The starting design was a 126-residue nanobody against an Ig-like C2-type domain of human interleukin-1 receptor-like 2. All structures and binding effects described here were computed, not measured.

Target: DGCKDIFMKNEILSASQPFAFNCTFPPITSGEVSVTWYKNSSKIPVSKIIQSRIHQDETWILFLPMEWGDSGVYQCVIKGRDSCHRIHVNLT

Starting design: EVQLLESGGGEVQPGGSLRLSCAASGFTLSTYYNSWYRQAPGKQREWVSTITPRGGPAYAESVKGRFTISRDNAKNTLYLQMSSLRAEDTAVYYCAAFTLKRNGRDAVVDEDYLYWGQGTLVTVKP

This is the structural model for those sequences.
Amino acid sequence: DGCKDIFMKNEILSASQPFAFNCTFPPITSGEVSVTWYKNSSKIPVSKIIQSRIHQDETWILFLPMEWGDSGVYQCVIKGRDSCHRIHVNLT
Amino acid sequence: EVQLLESGGGEVQPGGSLRLSCAASGFTLSTYYNSWYRQAPGKQREWVSTITPRGGPAYAESVKGRFTISRDNAKNTLYLQMSSLRAEDTAVYYCAAFTLKRNGRDAVVDEDYLYWGQGTLVTVKP
């Protein structure tokens, strides 16, 4: 799909409490970019799952709260006018 | 002095409705995440619903479609509208308010800005 894949090392899991994780490396410069979070290579973005415990706010994925079953691989897709990056994050 | 005061609990027949209120004082509720939790006798506290500062709601699967979280910013009050109540909804319901503390790329609850109410009992008759 033309997106450049970027794999993040490891990430800390904050069990049984609200938790948020940001997609940016370094901070995203202003401009027309879109950020979409996915769980476990699902075809459905987390933002499209209505009234979900897992939520997206701008570039952040939010767990309201995080539960042990939420560990796994997530993808953050950043699309600009002429660019696409897919960041793979393993939350454990 | 910071305070969260729940009200609106009581007894209700199965299938009935109740609206819980949580009045906040000493801080502005809409600058915080606001949540409802519940604890049934002999059970661990269970998350029910959260509303974000921007007003985005989230619900536990067990209440989705039956409960509605909302906030009246002018009254600094959080609500939980409960309908189609079932015996398993019987519990003490607590409201909470919290902020997130950024730690580089992640954010967790800021314990210095985490507040709880005293709880209000909801009983759904068998």

Residues are numbered sequentially along each chain, not by an antibody scheme. The binder's CDR3 lay along a target strand, with R105 and A107 making backbone hydrogen bonds to target N22 and A20. Binder Y33 (CDR1), W47 (framework) and T50 (CDR2) gathered around target L64.

## Round 1: F98I+V108Y

Following F98I+V108Y, the target was predicted to be bound far worse than by the starting design. These CDR3 residues had rested on target P18 and F19, respectively. The variant could not be placed reliably, and neither mutation could be blamed alone.

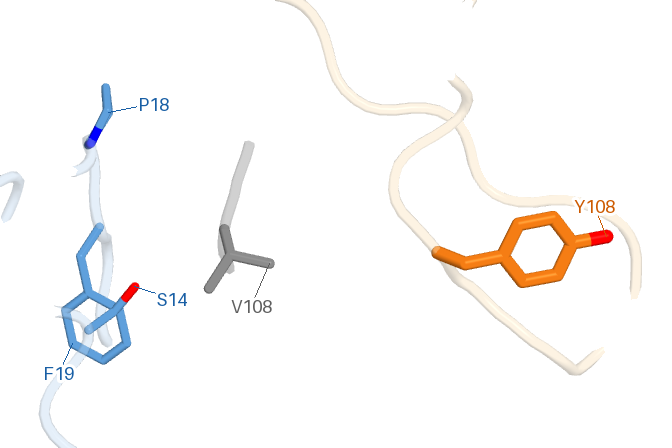
V108Y laid onto the earlier pose, with the old side chain gray, the new one orange, and target S14, P18 and F19 blue. Each close-up shows one of several predicted models, with close polar atoms joined by dashes; only those that persist from model to model count as bonds in the text.

## Round 2: D106K

With D106K, the modelled complex was tighter than with the starting design. In CDR3, aspartate had touched target F19; lysine kept that contact, reached target F21 and formed a salt bridge with target E11. Removing a negative charge near that glutamate may have mattered as much as adding a positive one. D106K was carried forward.

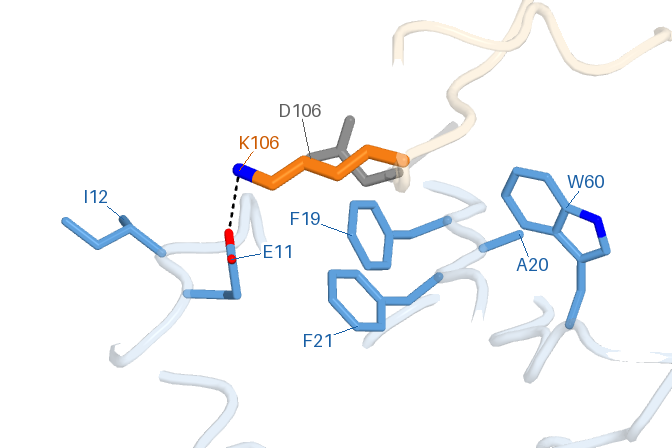
D106K beside target E11, F19 and F21.

## Round 3: A107F

Predicted affinity after A107F turned out far lower than for the best design so far. Alanine had paired with the backbone of target A20 and lain against target W60. The variant had no dependable pose, perhaps because a rigid aromatic ring did not fit beside the paired backbones.

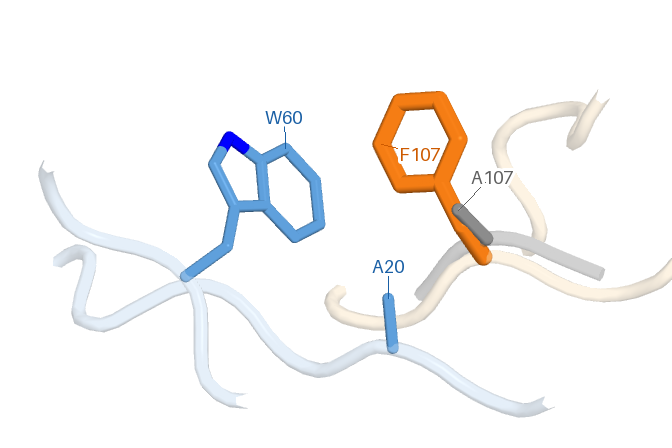
A107F beside target A20 and W60.

## Round 4: R102W+R105M

The CDR3 mutant R102W+R105M was classed as affinity-reducing in the predictions. Tryptophan touched target W60, as arginine had. Methionine kept the backbone bond to target N22 and contacts with target M8 and F21, but lost target F25 and a salt bridge that R105 now made with target E11. Those losses plausibly contributed, though the mutations were not separated.

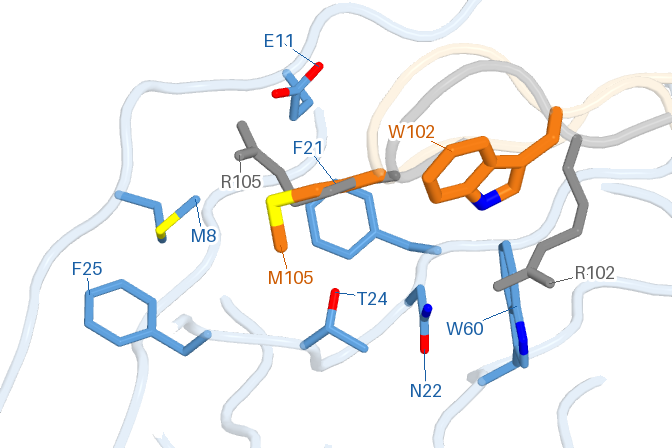
R102W+R105M among target M8, E11, F21, N22, F25 and W60.

## Round 5: K106Y+V108I

The expected effect of K106Y+V108I was neither stronger nor weaker binding. Tyrosine kept target F21 but gave up target E11 and F19, while isoleucine stayed on target F19. The pose shifted: binder Y33 and W47 left target L64 and met target D57 and P18, respectively. Gains may have offset losses, and the pair was not kept.

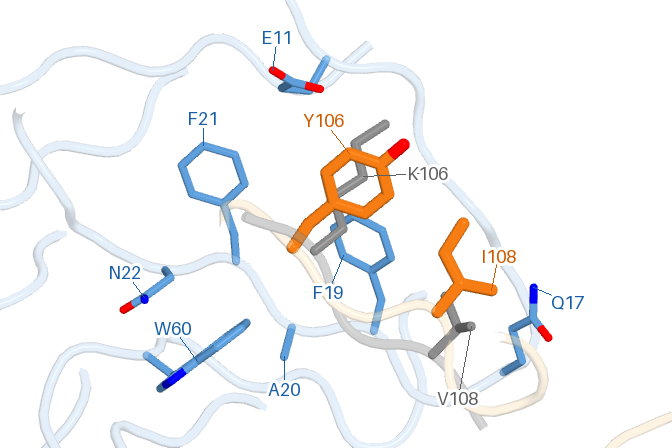
K106Y+V108I beside target E11, F19 and F21.

## Round 6: R102F+R105S

Following R102F+R105S, the target was predicted to be bound worse than by the best design so far. Phenylalanine preserved the contact with target W60. Serine retained target F21 and the backbone bond to target N22, but no longer reached target M8, F25 or E11. As in round 4, this suggested that arginine's length and charge were useful at 105 in this pose.

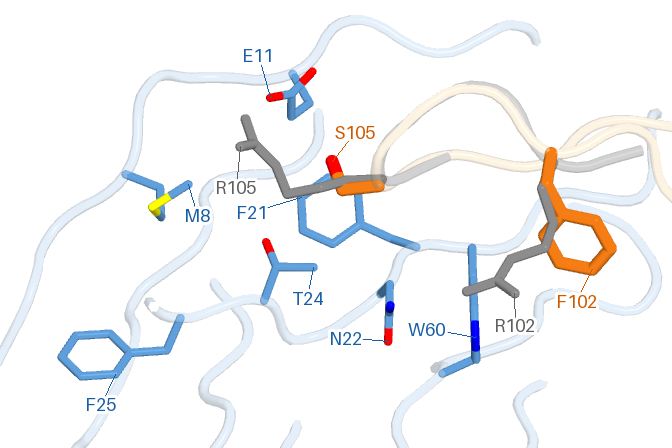
R102F+R105S among target M8, E11, F21, N22, F25 and W60.

## Round 7: Y33E

The complex bearing Y33E was modelled as far looser. Tyrosine had lain across target L62 and L64, whereas glutamate only grazed the latter. A shorter, charged side chain was probably a poor substitute for a ring on this hydrophobic patch.

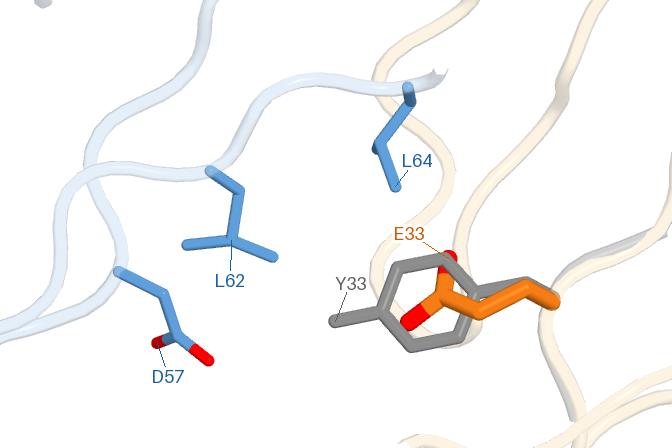
Y33E beside target D57, L62 and L64.

## Round 8: R105P+A107I

Computed affinity after R105P+A107I came out far lower. Both original residues had bonded to the target strand's backbone, and no reliable pose emerged for the variant. Proline lacks an amide hydrogen and restricts the backbone, so it may have disrupted the pairing, but this round could not apportion the loss.

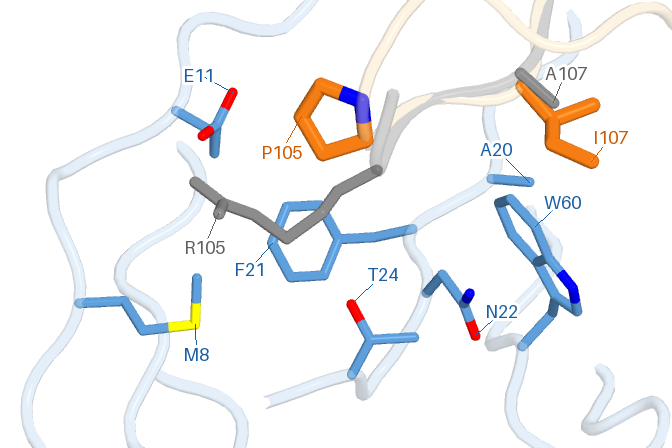
R105P+A107I beside target A20, F21, N22 and W60.

## Round 9: K106R+V109G

The predictions classed K106R+V109G as affinity-enhancing. Arginine retained lysine's salt bridge to target E11 and its contacts with target F19 and F21. Valine had rested on target P18, while glycine only brushed target Q17 and P18.

The binder also shifted. Y33 gained a hydrogen bond to target D57 and W47 met target Q17 and P18, both leaving target L64. A similar shift had brought no benefit in round 5, so the contacts did not fully explain the gain. Both mutations were carried forward.

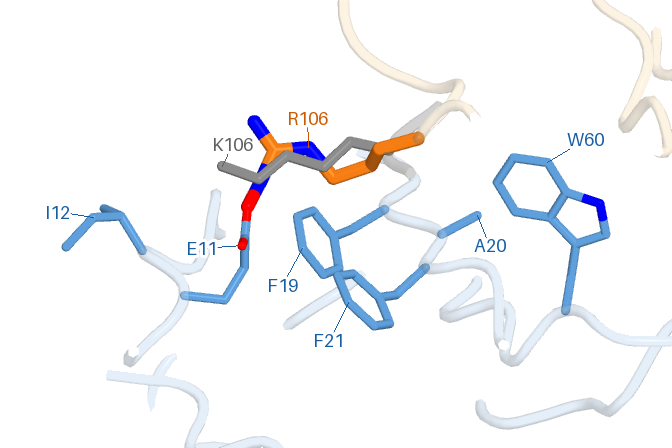
K106R beside target E11, F19 and F21.

## Round 10: K101T+A107I

The expected effect of K101T+A107I was stronger binding than with the best design so far. In CDR3, threonine kept lysine's backbone hydrogen bond to target W60. A107 had by now been touching only target W60; isoleucine instead leaned on target A20 and restored the backbone bond to it. Better strand pairing was a plausible cause, although neither mutation was tested alone. Both were kept.

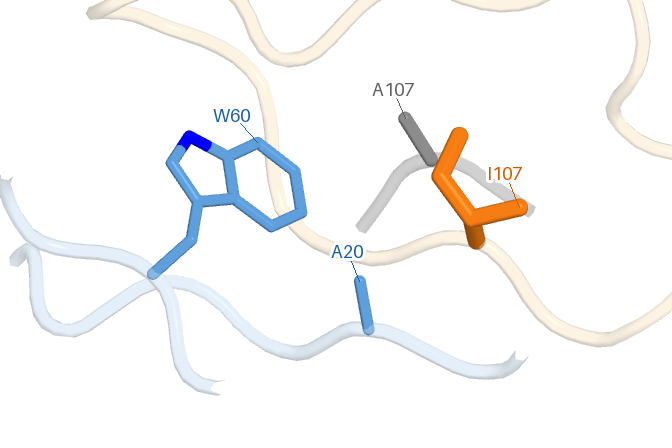
A107I beside target A20 and W60.

## Round 11: Y33K

Following Y33K, the target was predicted to be bound far worse. Tyrosine had hydrogen-bonded to target D57 while touching target L62, and the lysine variant could not be placed with confidence. A positive charge might seem suited to the aspartate, but apparently could not replace the ring and its hydroxyl.

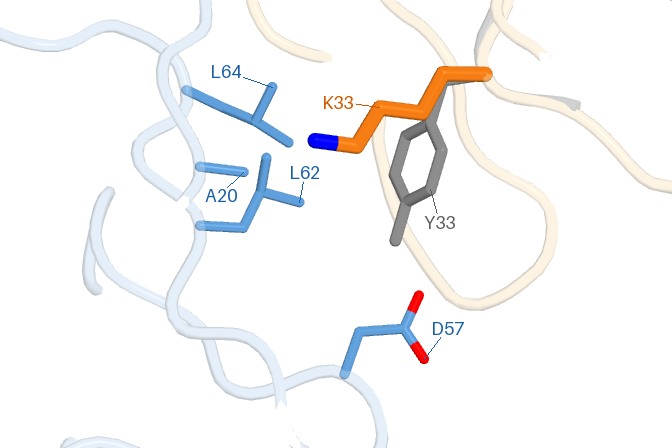
Y33K laid onto the earlier pose, beside target D57, L62 and L64.

## Round 12: L100F+G104Y

With L100F+G104Y in CDR3, the modelled complex was looser. Phenylalanine added target A20 and L62 to leucine's contacts with target D57 and W60. Tyrosine kept glycine's backbone bond to target N22 and also reached target W60. Although binder G109 gained a backbone bond to target P18, T101 lost its bond to target W60 and I107 its packing against target A20. The added rings may have displaced their neighbours.

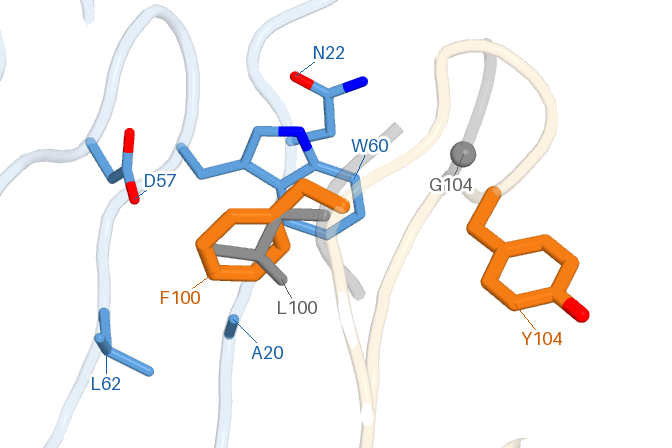
L100F+G104Y among target A20, N22, D57, W60 and L62.

## Round 13: R106L+I107L

Predicted affinity after R106L+I107L was essentially unchanged. Leucine at 106 lost the salt bridge to target E11, kept target F21 and added target F19. Leucine at 107 preserved both interactions with target A20 and added target P18 and F19. Extra hydrophobic contact may have compensated for the lost charge pair. Neither mutation was kept.

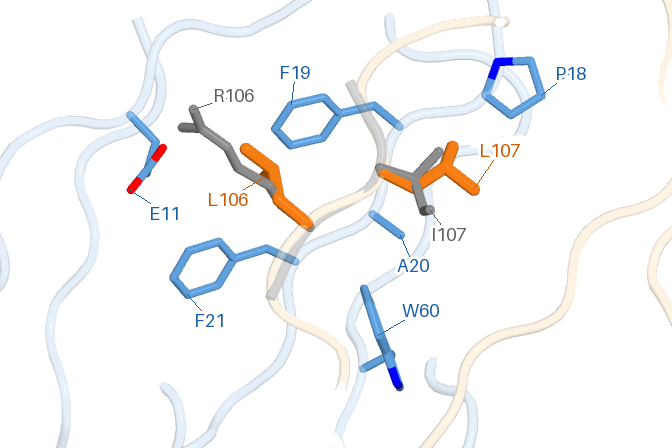
R106L+I107L beside target E11, P18, F19, A20 and F21.

## Round 14: Y33R+T50S

Y33R+T50S was classed as strongly affinity-reducing in the predictions. Y33 had engaged target D57 and L62, and T50 target L64; the variant had no trustworthy pose. The earlier replacements of Y33 made its loss the likelier cause, though removing threonine's methyl group could also have contributed.

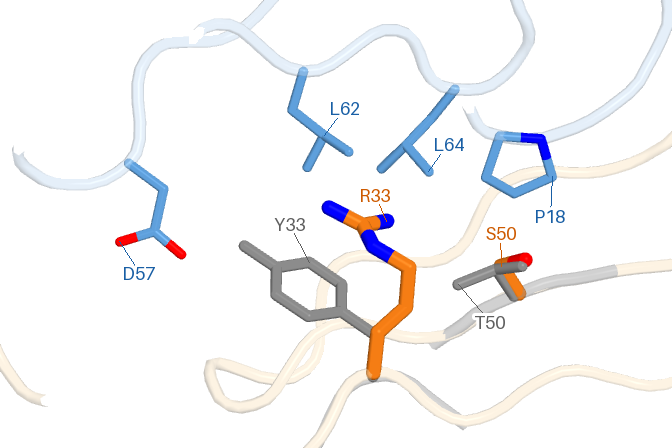
Y33R+T50S laid onto the earlier pose, beside target D57, L62 and L64.

## Round 15: V108I

V108I was expected to make binding neither stronger nor weaker. Isoleucine sat against target F19 as valine had, and a backbone hydrogen bond to target S14 appeared without evident benefit. The site seemed to accept either branched side chain, and valine stayed.

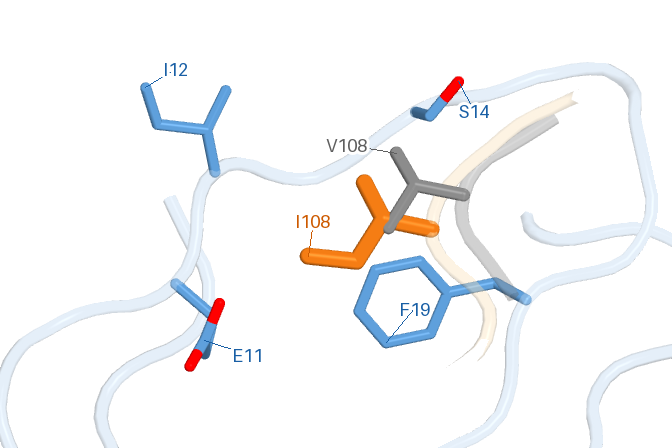
V108I beside target S14 and F19.

## Round 16: F98L+G104F

Following F98L+G104F, the target was predicted to be bound worse than by the best design so far. F98 had rested on target P18, but leucine found no consistent partner. Phenylalanine at 104 kept the backbone bond to target N22 and added target W60, while binder I107 lost its packing against target A20, as in round 12. Either mutation could have been responsible.

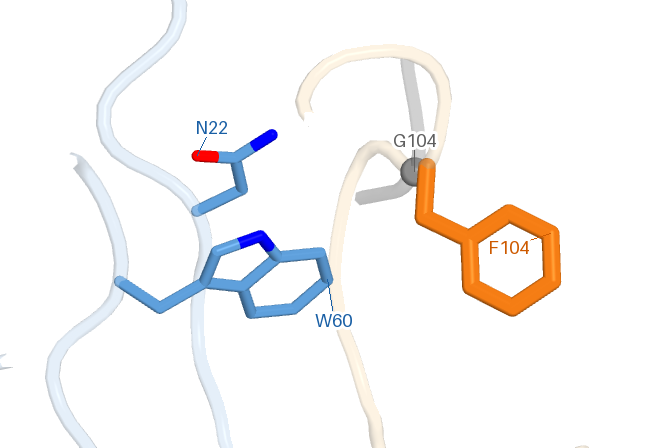
G104F beside target N22 and W60.

## The resulting design and its lessons

The best design overall came from round 10 and carried K101T+D106R+A107I+V109G relative to the start. It was predicted to bind far better than the starting design, with moderate confidence in the modelled interface.

Final design: EVQLLESGGGEVQPGGSLRLSCAASGFTLSTYYNSWYRQAPGKQREWVSTITPRGGPAYAESVKGRFTISRDNAKNTLYLQMSSLRAEDTAVYYCAAFTLTRNGRRIVGDEDYLYWGQGTLVTVKP

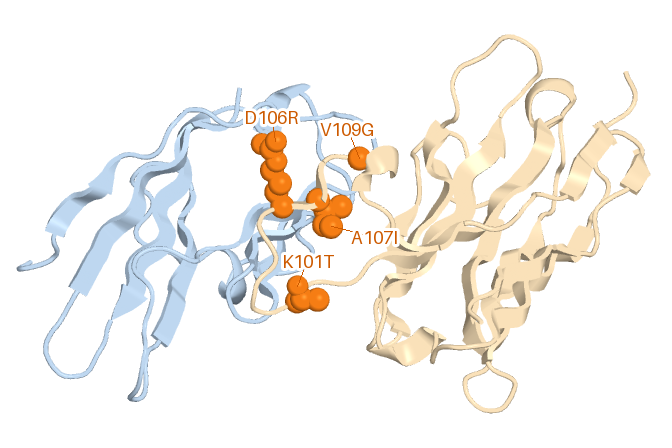
The whole final complex, with the target pale blue, the binder pale orange and side chains that differ from the start as orange spheres.

The predictions favored a CDR3 whose backbone paired with target A20 and N22 through binder positions 107 and 105. Along that stretch they favored arginine at 105, isoleucine or leucine at 107, and valine or isoleucine at 108 against target F19. At 106, lysine or arginine suited target E11, although tyrosine and leucine held level in paired mutations. Elsewhere, they favored keeping binder Y33 against target D57 and L62, and probably F98 against target P18. T101 and G109 arrived only alongside other mutations, so their own value remained unknown.

The predictions argued against charged replacements for binder Y33, aspartate at 106 and phenylalanine at 107. Less certainly, because the evidence came from pairs, they also disfavored proline or shorter side chains at 105 and aromatic rings at 100, 102 and 104, even where those rings added contacts.